Mutations in an antibody Fv against the Lachnospiraceae UPF0122 protein DCF49_09685

Target, UPF0122 protein DCF49_09685: MEKIVEQGLLYDFYGSLLTRHQQEIYEKVVYENLSLNEIAENEGISKQAVHDLVKRCTAIMRSYEEKLGMIRRFSRIRESAARLKKLASLDAVPDRMAQRLTEIAEEICADLES

Starting Fv, with each chain numbered sequentially: VH: EVQLVQSGAEVKKPGASVKVSCKASGYTFTSRYMHWVRQAPGQGLEWIGGIDPSSGRAFYRRKFQGRVTMTADTSTSTVYMELSSLRSEDTAVYYCARLLGIGLRAFDYWGQGTLVTVSS VL: DVQVTQSPSSLSASVGDRVTITCRSSQSLIEYYGFIPLSWYLHKPGKAPQLLIYEASKRASGVPDRFSGSGSGTDFTLTISSLQPEDFATYYCQQIVGELATFGQGTKVEIK

Folding the sequences together gives this model.
């Protein structure tokens, strides 16, 4: 089983940029967890054609990540927000300030996720 | 605050269908996928499937393919799960659960559960 | 087909004990940008499940410090550093490969 975690994340961030046909096939991999053989049977095409399409879509979305860095930046900003919340929980931080800092960190994460 | 409120308990006969609702509030309904999980008596948690409310696209665990239909109504912020051809082993508590966020594969908020009892 | 196996299936412990629950996936979860699709839930009878840990090691909002998660690849661990009376529950690990969620069979934790 190769790189299903990567495929799922790439599709989450960039799947909408694929063609409708590409989306339909790729979703069977990432949403329905069908094997390439099962997809080939369902679509009436060769196993090699399915393999090539999935591989090409993955490469396209990797290229988008290389150029745009959306997943990398999302991950880094989430880690920074988590560190802010951790610092806000320190005893030296007044309760009112801790609540405000935590609210800001959670707002950043919510904005990223919308 | 995020809330997921499910419809009430149901008693069904084998072969019937059941439709459970899950009304969401406290967040942008179309921003997060909604999933369904059940627990039969004495058993663990079992994932059924999920839906993207923004597109209406649903995906189902293979075991349920052909018996389950999930839909979303954005005007009421409600997701529905319909399970057909009910059997006694479908007796369970059914939960809706919100996906935490893009790329985050966990369920952060859950409905209160809906007991579905299938008996002759 | 993906399997997730928890160990032990049940255990008894005293308040204050350190409790360790393991979760093994039948496939390696190679992380991507720090995203690891492995989470832990607490479930009490009559209540909805509660998310404890996501991405193998990150505590969900409001979850006490005594809960921690670790692991990578195929082997993951939930640790409760000092068991409290309210921690009597069944614990589930969950992985998501693609969009398919798979739960472990559960670990019932009983307080002596």
């Amino acid at each position: 089983m190769e790189k299903i975690v990567e495929q799922g994340l790439l599709y989450d961030f960039y799947g909408s940029l694929l063609t409708r046909h590409q989306q339909e096939i790729y979703e069977k991999v990432v949403y329905e967890n069908l094997s390439l053989n099962e997809i080939a049977e369902n679509e009436g095409i060769s196993k090699q054609a399915v393999h090539d399409l999935v591989k090409r879509c993955t490469a396209i979305m990797r290229s988008y990540e290389e150029k745009l860095g959306m997943i990398r930046r999302f991950s880094r900003i989430r880690e920074s927000a988590a560190r802010l919340k951790k610092l806000a929980s320190l005893d030296a931080v007044p309760d009112r300030m801790a609540q405000r800092l935590t609210e800001i960190a959670e707002e950043i994460c919510a904005d990223l996720e919308s | 605050e995020v809330q997921l409120v499910q419809s009430g308990a149901e008693v069904k006969k084998p072969g019937a269908s059941v439709k459970v609702s899950c009304k969401a509030s406290g967040y942008t309904f179309t921003s997060r996928y909604m999933h369904w999980v059940r627990q039969a008596p004495g058993q663990g948690l079992e994932w059924i499937g999920g839906i993207d409310p923004s597109s209406g696209r649903a995906f189902y665990r293979r075991k349920f393919q052909g018996r389950v239909t999930m839909t979303a109504d954005t005007s009421t912020s409600t997701v529905y799960m319909e399970l057909s051809s009910l059997r006694s082993e479908d007796t369970a508590v059914y939960y809706c659960a919100r996906l935490l966020g893009i790329g985050l594969r966990a369920f952060d908020y859950w409905g209160q559960g809906t007991l579905v009892t299938v008996s002759s | 087909d993906v399997q997730v196996t928890q160990s032990p299936s049940s255990l008894s412990a005293s308040v204050g004990d350190r409790v360790t629950i393991t979760c093994r996936s039948s496939q390696s979860l190679i992380e991507y940008y720090g995203f690891i699709p492995l989470s832990w839930y607490l479930h009490k009878p009559g209540k909805a499940p509660q998310l404890l840990i996501y991405e193998a090691s990150k505590r969900a909002s409001g979850v006490p410090d005594r809960f921690s998660g670790s692991g990578s690849g195929t082997d993951f661990t939930l640790t409760i550093s000092s068991l409290q009376p309210e921690d009597f529950a069944t614990y589930y690990c969950q992985q998501i490969v693609g969009e398919l969620a798979t739960f472990g069979q559960g670990t019932k934790v009983e307080i002596k």

All structures, and all gains, losses and unchanged outcomes, were computed rather than measured.

Design 1. The light-chain mutation Y32F removed the hydroxyl from a CDR-L1 tyrosine that lay against target E6, L9 and I71. It was predicted to be neutral, and the starting Fv remained the current lead. Phenylalanine kept all three contacts, and light-chain I30 gained one with target E2, suggesting that the ring sufficed here.

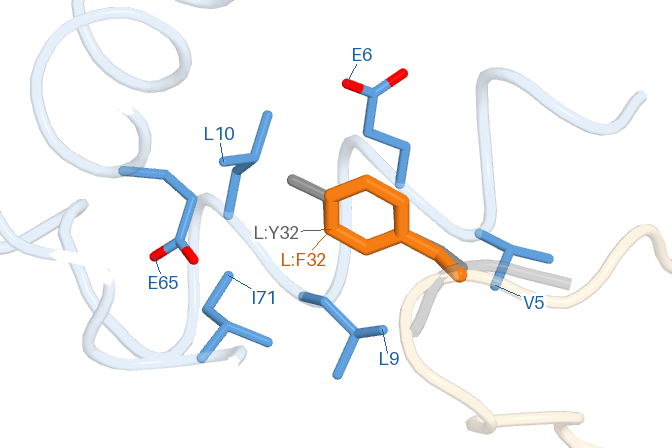
Light-chain Y32F near target E6, L9 and I71, with the old side chain in gray, the new one in orange and target residues in blue. Only one of the repeated predictions is pictured each time, with dashes for its possible hydrogen bonds; a bond that most other predictions lack is treated as absent in the text.

Design 2. Heavy-chain S55, in CDR-H2, had no stable contact with the target. The mutation S55R was expected to enhance affinity, and this design became the current lead. Arginine formed a salt bridge with target E27, so the gain probably came from a long, positive side chain reaching a carboxylate that serine could not.

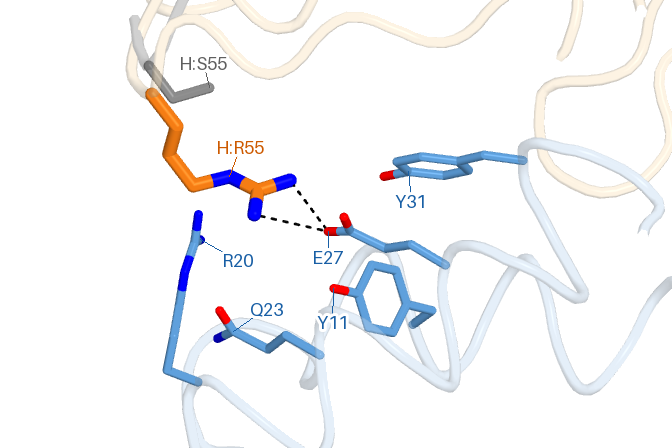
Heavy-chain S55R with target Y11, R20, Q23, E27 and Y31.

Design 3. Heavy-chain Y33L replaced a CDR-H1 tyrosine that rested against target Y31 and hydrogen-bonded to it. Predicted binding stayed level with the current lead, which was retained. Leucine made no persistent target contact, implying that the tyrosine's interactions brought little net benefit.

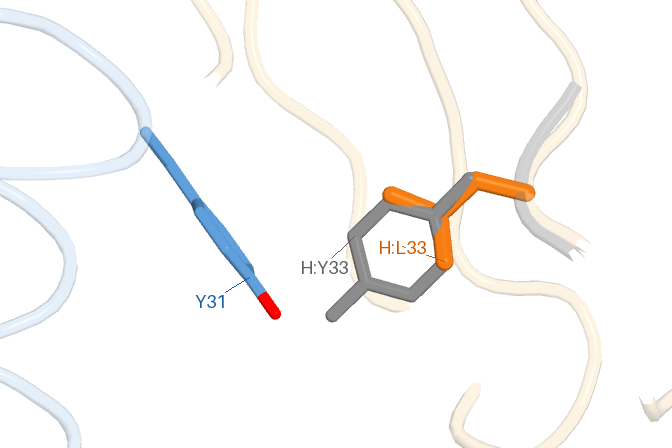
Heavy-chain Y33L with target Y31.

Design 4. Heavy-chain Y33W put a larger ring in place of the same tyrosine beside target Y31. The calculation showed no clear preference, and the mutation was not kept. Tryptophan preserved the packing without the hydrogen bond, while heavy-chain F59 gained contact with target E32. Extra aromatic surface apparently added little.

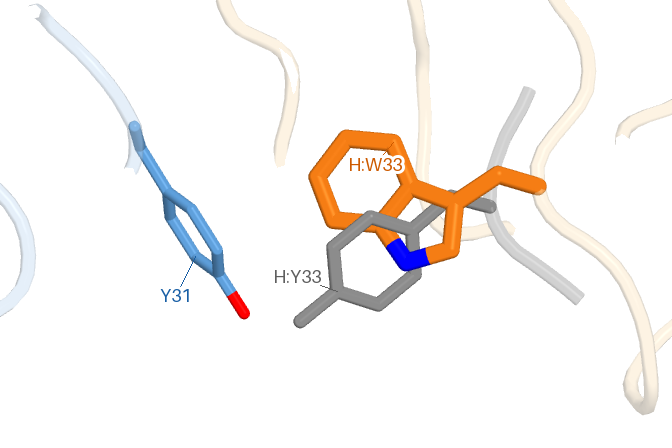
Heavy-chain Y33W with target Y31.

Design 5. Light-chain K58I removed a positive charge from CDR-L2, at a position with no consistent target contact in the current lead. The predicted effect was negligible, and lysine was retained. Isoleucine met target R78, heavy-chain R32 and L104 gained contacts with target E113, and light-chain Q27 reached target M1. These gains may have been offset in CDR-L1, where light-chain Y32 left target L9 and I71, and light-chain Y33 lost its hydrogen bond to target E65.

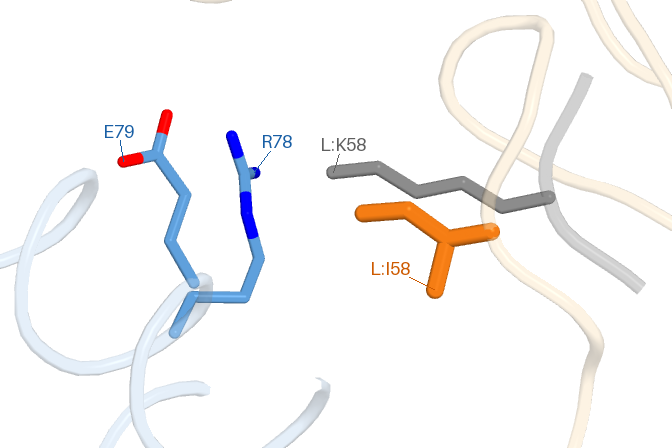
Light-chain K58I with target R78 and E79.

Design 6. Heavy-chain R105, in CDR-H3, formed a salt bridge with target D12. R105K was predicted to leave binding about the same and was not carried forward. Lysine kept the bridge, suggesting that either cation could serve. Elsewhere, light-chain L29 gained contact with target V5, while three polar links disappeared: heavy-chain Y33 to target Y31, heavy-chain R55 to target E27, and light-chain E99 to the backbone of target V30.

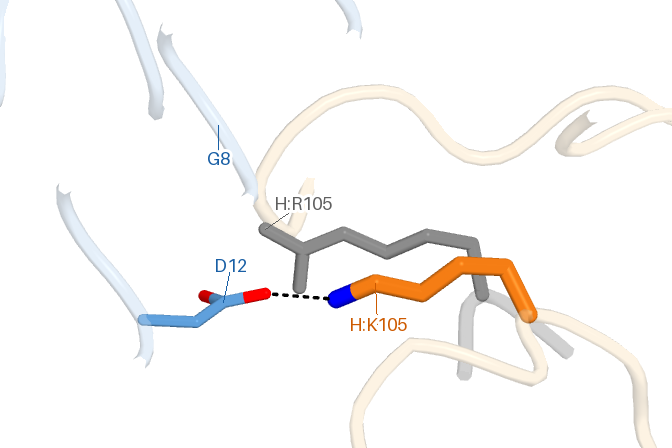
Heavy-chain R105K with target G8 and D12.

Design 7. Light-chain L100I changed the branching of a CDR-L3 residue that sat against target N33. It was expected to have little effect on affinity, and the current lead stood. Isoleucine contacted target Y31 and E32 instead, apparently exchanging one small patch of packing for a comparable one.

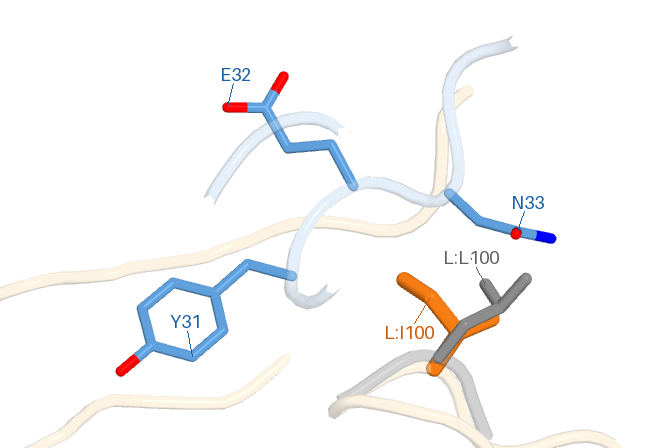
Light-chain L100I with target Y31, E32 and N33.

Design 8. Light-chain V97M lengthened a CDR-L3 side chain in contact with target I4. The mutation was predicted to be neutral and was set aside. Methionine touched the same residue and found no new partner, so valine probably already supplied the useful hydrophobic contact.

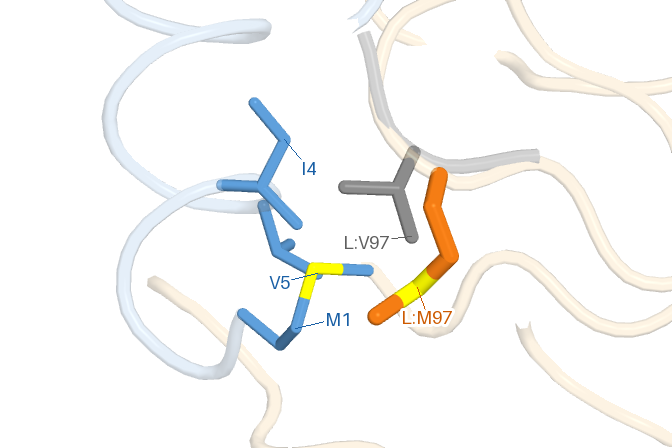
Light-chain V97M with target M1, I4 and V5.

Design 9. Heavy-chain L100E introduced an acid into CDR-H3, where leucine only grazed target E113. It was predicted to weaken binding greatly and was rejected. No reliable bound arrangement was obtained, so new contacts could not be assigned. Repulsion from target E113 is a plausible cause, as is the loss of a leucine that supported the loop.

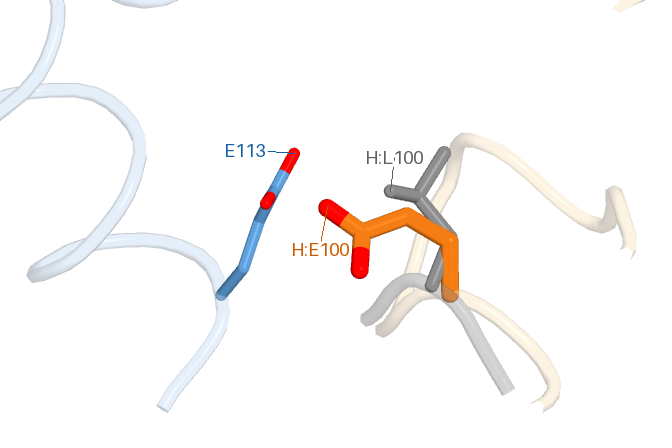
Heavy-chain L100E with target E113.

Design 10. Light-chain I30, in CDR-L1, made only glancing contact with target E2 and V5. I30S was neither favored nor disfavored by the calculation, and the current lead was unchanged. Serine was equally peripheral, which suggested that hydrophobic bulk was dispensable here.

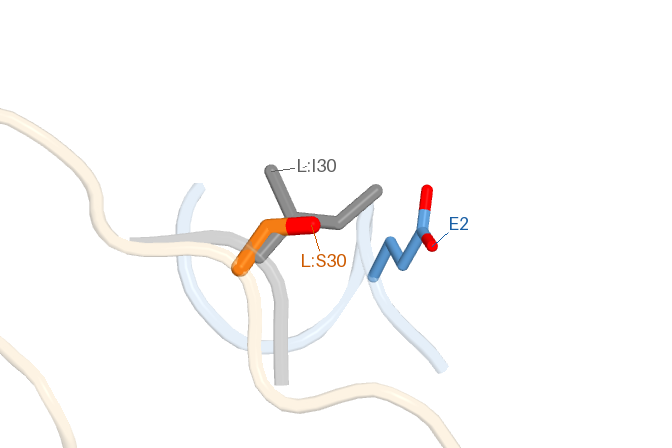
Light-chain I30S with target E2.

Design 11. Light-chain Y33T replaced a CDR-L1 tyrosine that lay against target E65, I71 and R72, with a hydrogen bond to E65 and another from its backbone to target S75. The predicted effect was strongly negative, and tyrosine was retained. The complex could not be modelled with confidence. Threonine was probably too short to replace either the ring's packing or the distant hydroxyl.

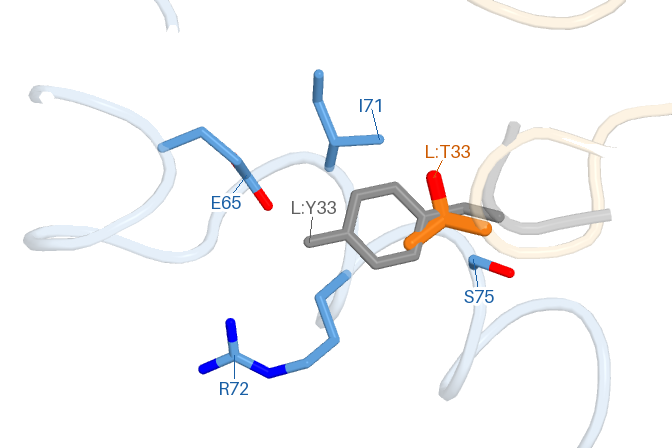
Light-chain Y33T with target E65, I71, R72 and S75.

Design 12. Heavy-chain G103L added a side chain to a CDR-H3 glycine whose backbone hydrogen-bonded to target D12. It was expected to reduce affinity sharply and was discarded. With no dependable pose, the cause could only be inferred: leucine may have crowded a close approach to the target, or disturbed a backbone conformation suited to glycine.

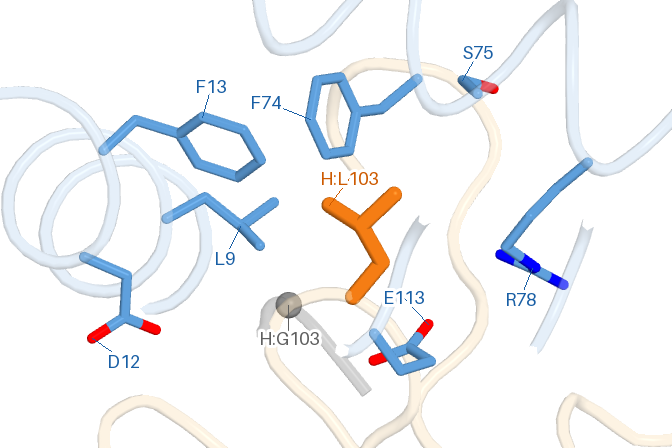
Heavy-chain G103L with target L9, D12, F13, F74 and R78.

Design 13. Heavy-chain Y33F removed the hydroxyl from the tyrosine that touched and hydrogen-bonded to target Y31. It was predicted to be beneficial and joined heavy-chain S55R in the current lead. Phenylalanine kept the packing and added no contact, so the contacts alone did not explain the gain. Since leucine and tryptophan had been neutral, the site may suit a ring of this size without a polar group to desolvate.

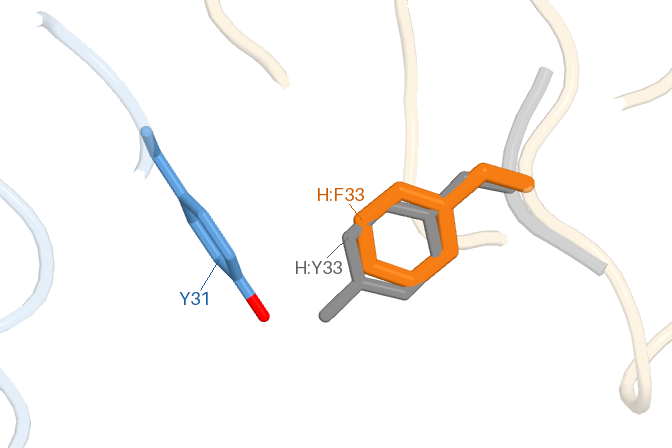
Heavy-chain Y33F with target Y31.

Design 14. Heavy-chain R55A truncated the arginine that paired with target E27 and lay near the like charge of target R20. It was strongly disfavored by the calculation, and arginine stayed. Alanine had no stable contact. Heavy-chain R57 also lost its packing against target Y31 and its salt bridge with target E32, settling against target E27 and near R20. This wider disturbance may explain the size of the penalty, since losing the heavy-chain R55 bridge had been tolerated in design 6.

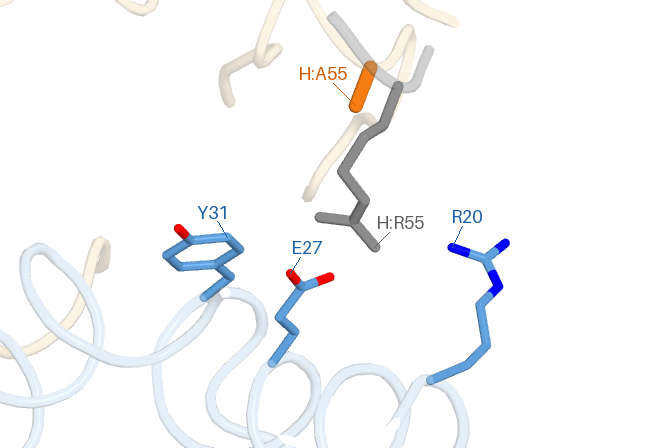
Heavy-chain R55A with target R20, E27 and Y31.

Design 15. Light-chain I30K placed a positive charge where isoleucine brushed target E2 and V5. It was predicted to strengthen binding and was added to the current lead. Lysine itself remained peripheral, but its neighbors shifted. Light-chain Y32 exchanged target L9 and I71 for V5, and light-chain Y33 gained packing and a hydrogen bond with target E6 while losing its hydrogen bond to target E65. Because serine had been neutral, removing isoleucine was unlikely to be enough. Attraction to the target's acidic E2 and E6, or the repacked tyrosines, may have been responsible.

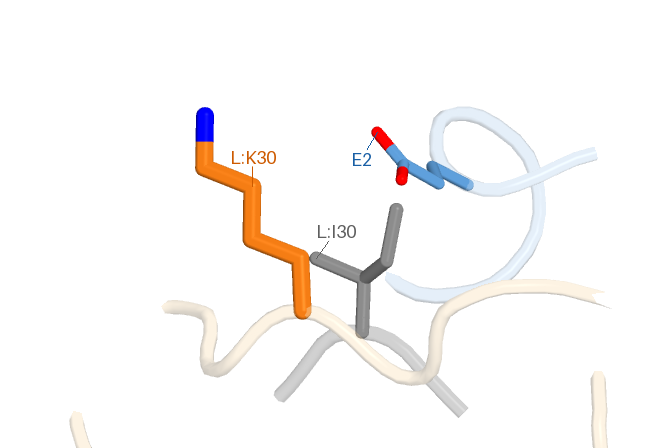
Light-chain I30K with target E2.

The best design overall was design 15, carrying heavy-chain Y33F and S55R and light-chain I30K. It was predicted to bind far better than the starting Fv, with an interface modelled at moderate confidence.

Final Fv: VH: EVQLVQSGAEVKKPGASVKVSCKASGYTFTSRFMHWVRQAPGQGLEWIGGIDPSRGRAFYRRKFQGRVTMTADTSTSTVYMELSSLRSEDTAVYYCARLLGIGLRAFDYWGQGTLVTVSS VL: DVQVTQSPSSLSASVGDRVTITCRSSQSLKEYYGFIPLSWYLHKPGKAPQLLIYEASKRASGVPDRFSGSGSGTDFTLTISSLQPEDFATYYCQQIVGELATFGQGTKVEIK

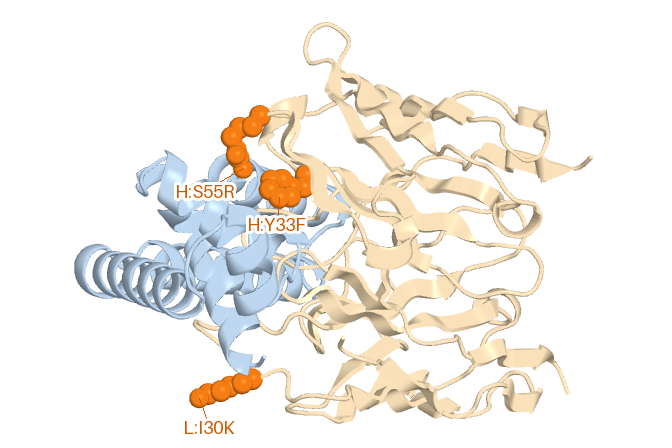
The final complex, with the target in pale blue, the Fv in pale orange and the side chains that differ from the start as orange spheres.

Against this target, the predictions favored positive side chains facing acidic residues: arginine at heavy-chain 55 for target E27, arginine or lysine at heavy-chain 105 for target D12, and lysine at light-chain 30 near target E2. They also favored aromatic packing, with phenylalanine at heavy-chain 33 against target Y31 and tyrosine at light-chain 33 among target E6, L9, L10, E65 and I71. Salt bridges from heavy-chain R32, R57 and R62 and packing by heavy-chain I102 and light-chain F35 also supported the modelled interface, although these positions were not varied. Conservative changes at light-chain 32, 97 and 100 made little difference. The calculations argued against replacing heavy-chain G103 with a bulky residue, placing an acid at heavy-chain 100, or truncating heavy-chain R55 or light-chain Y33.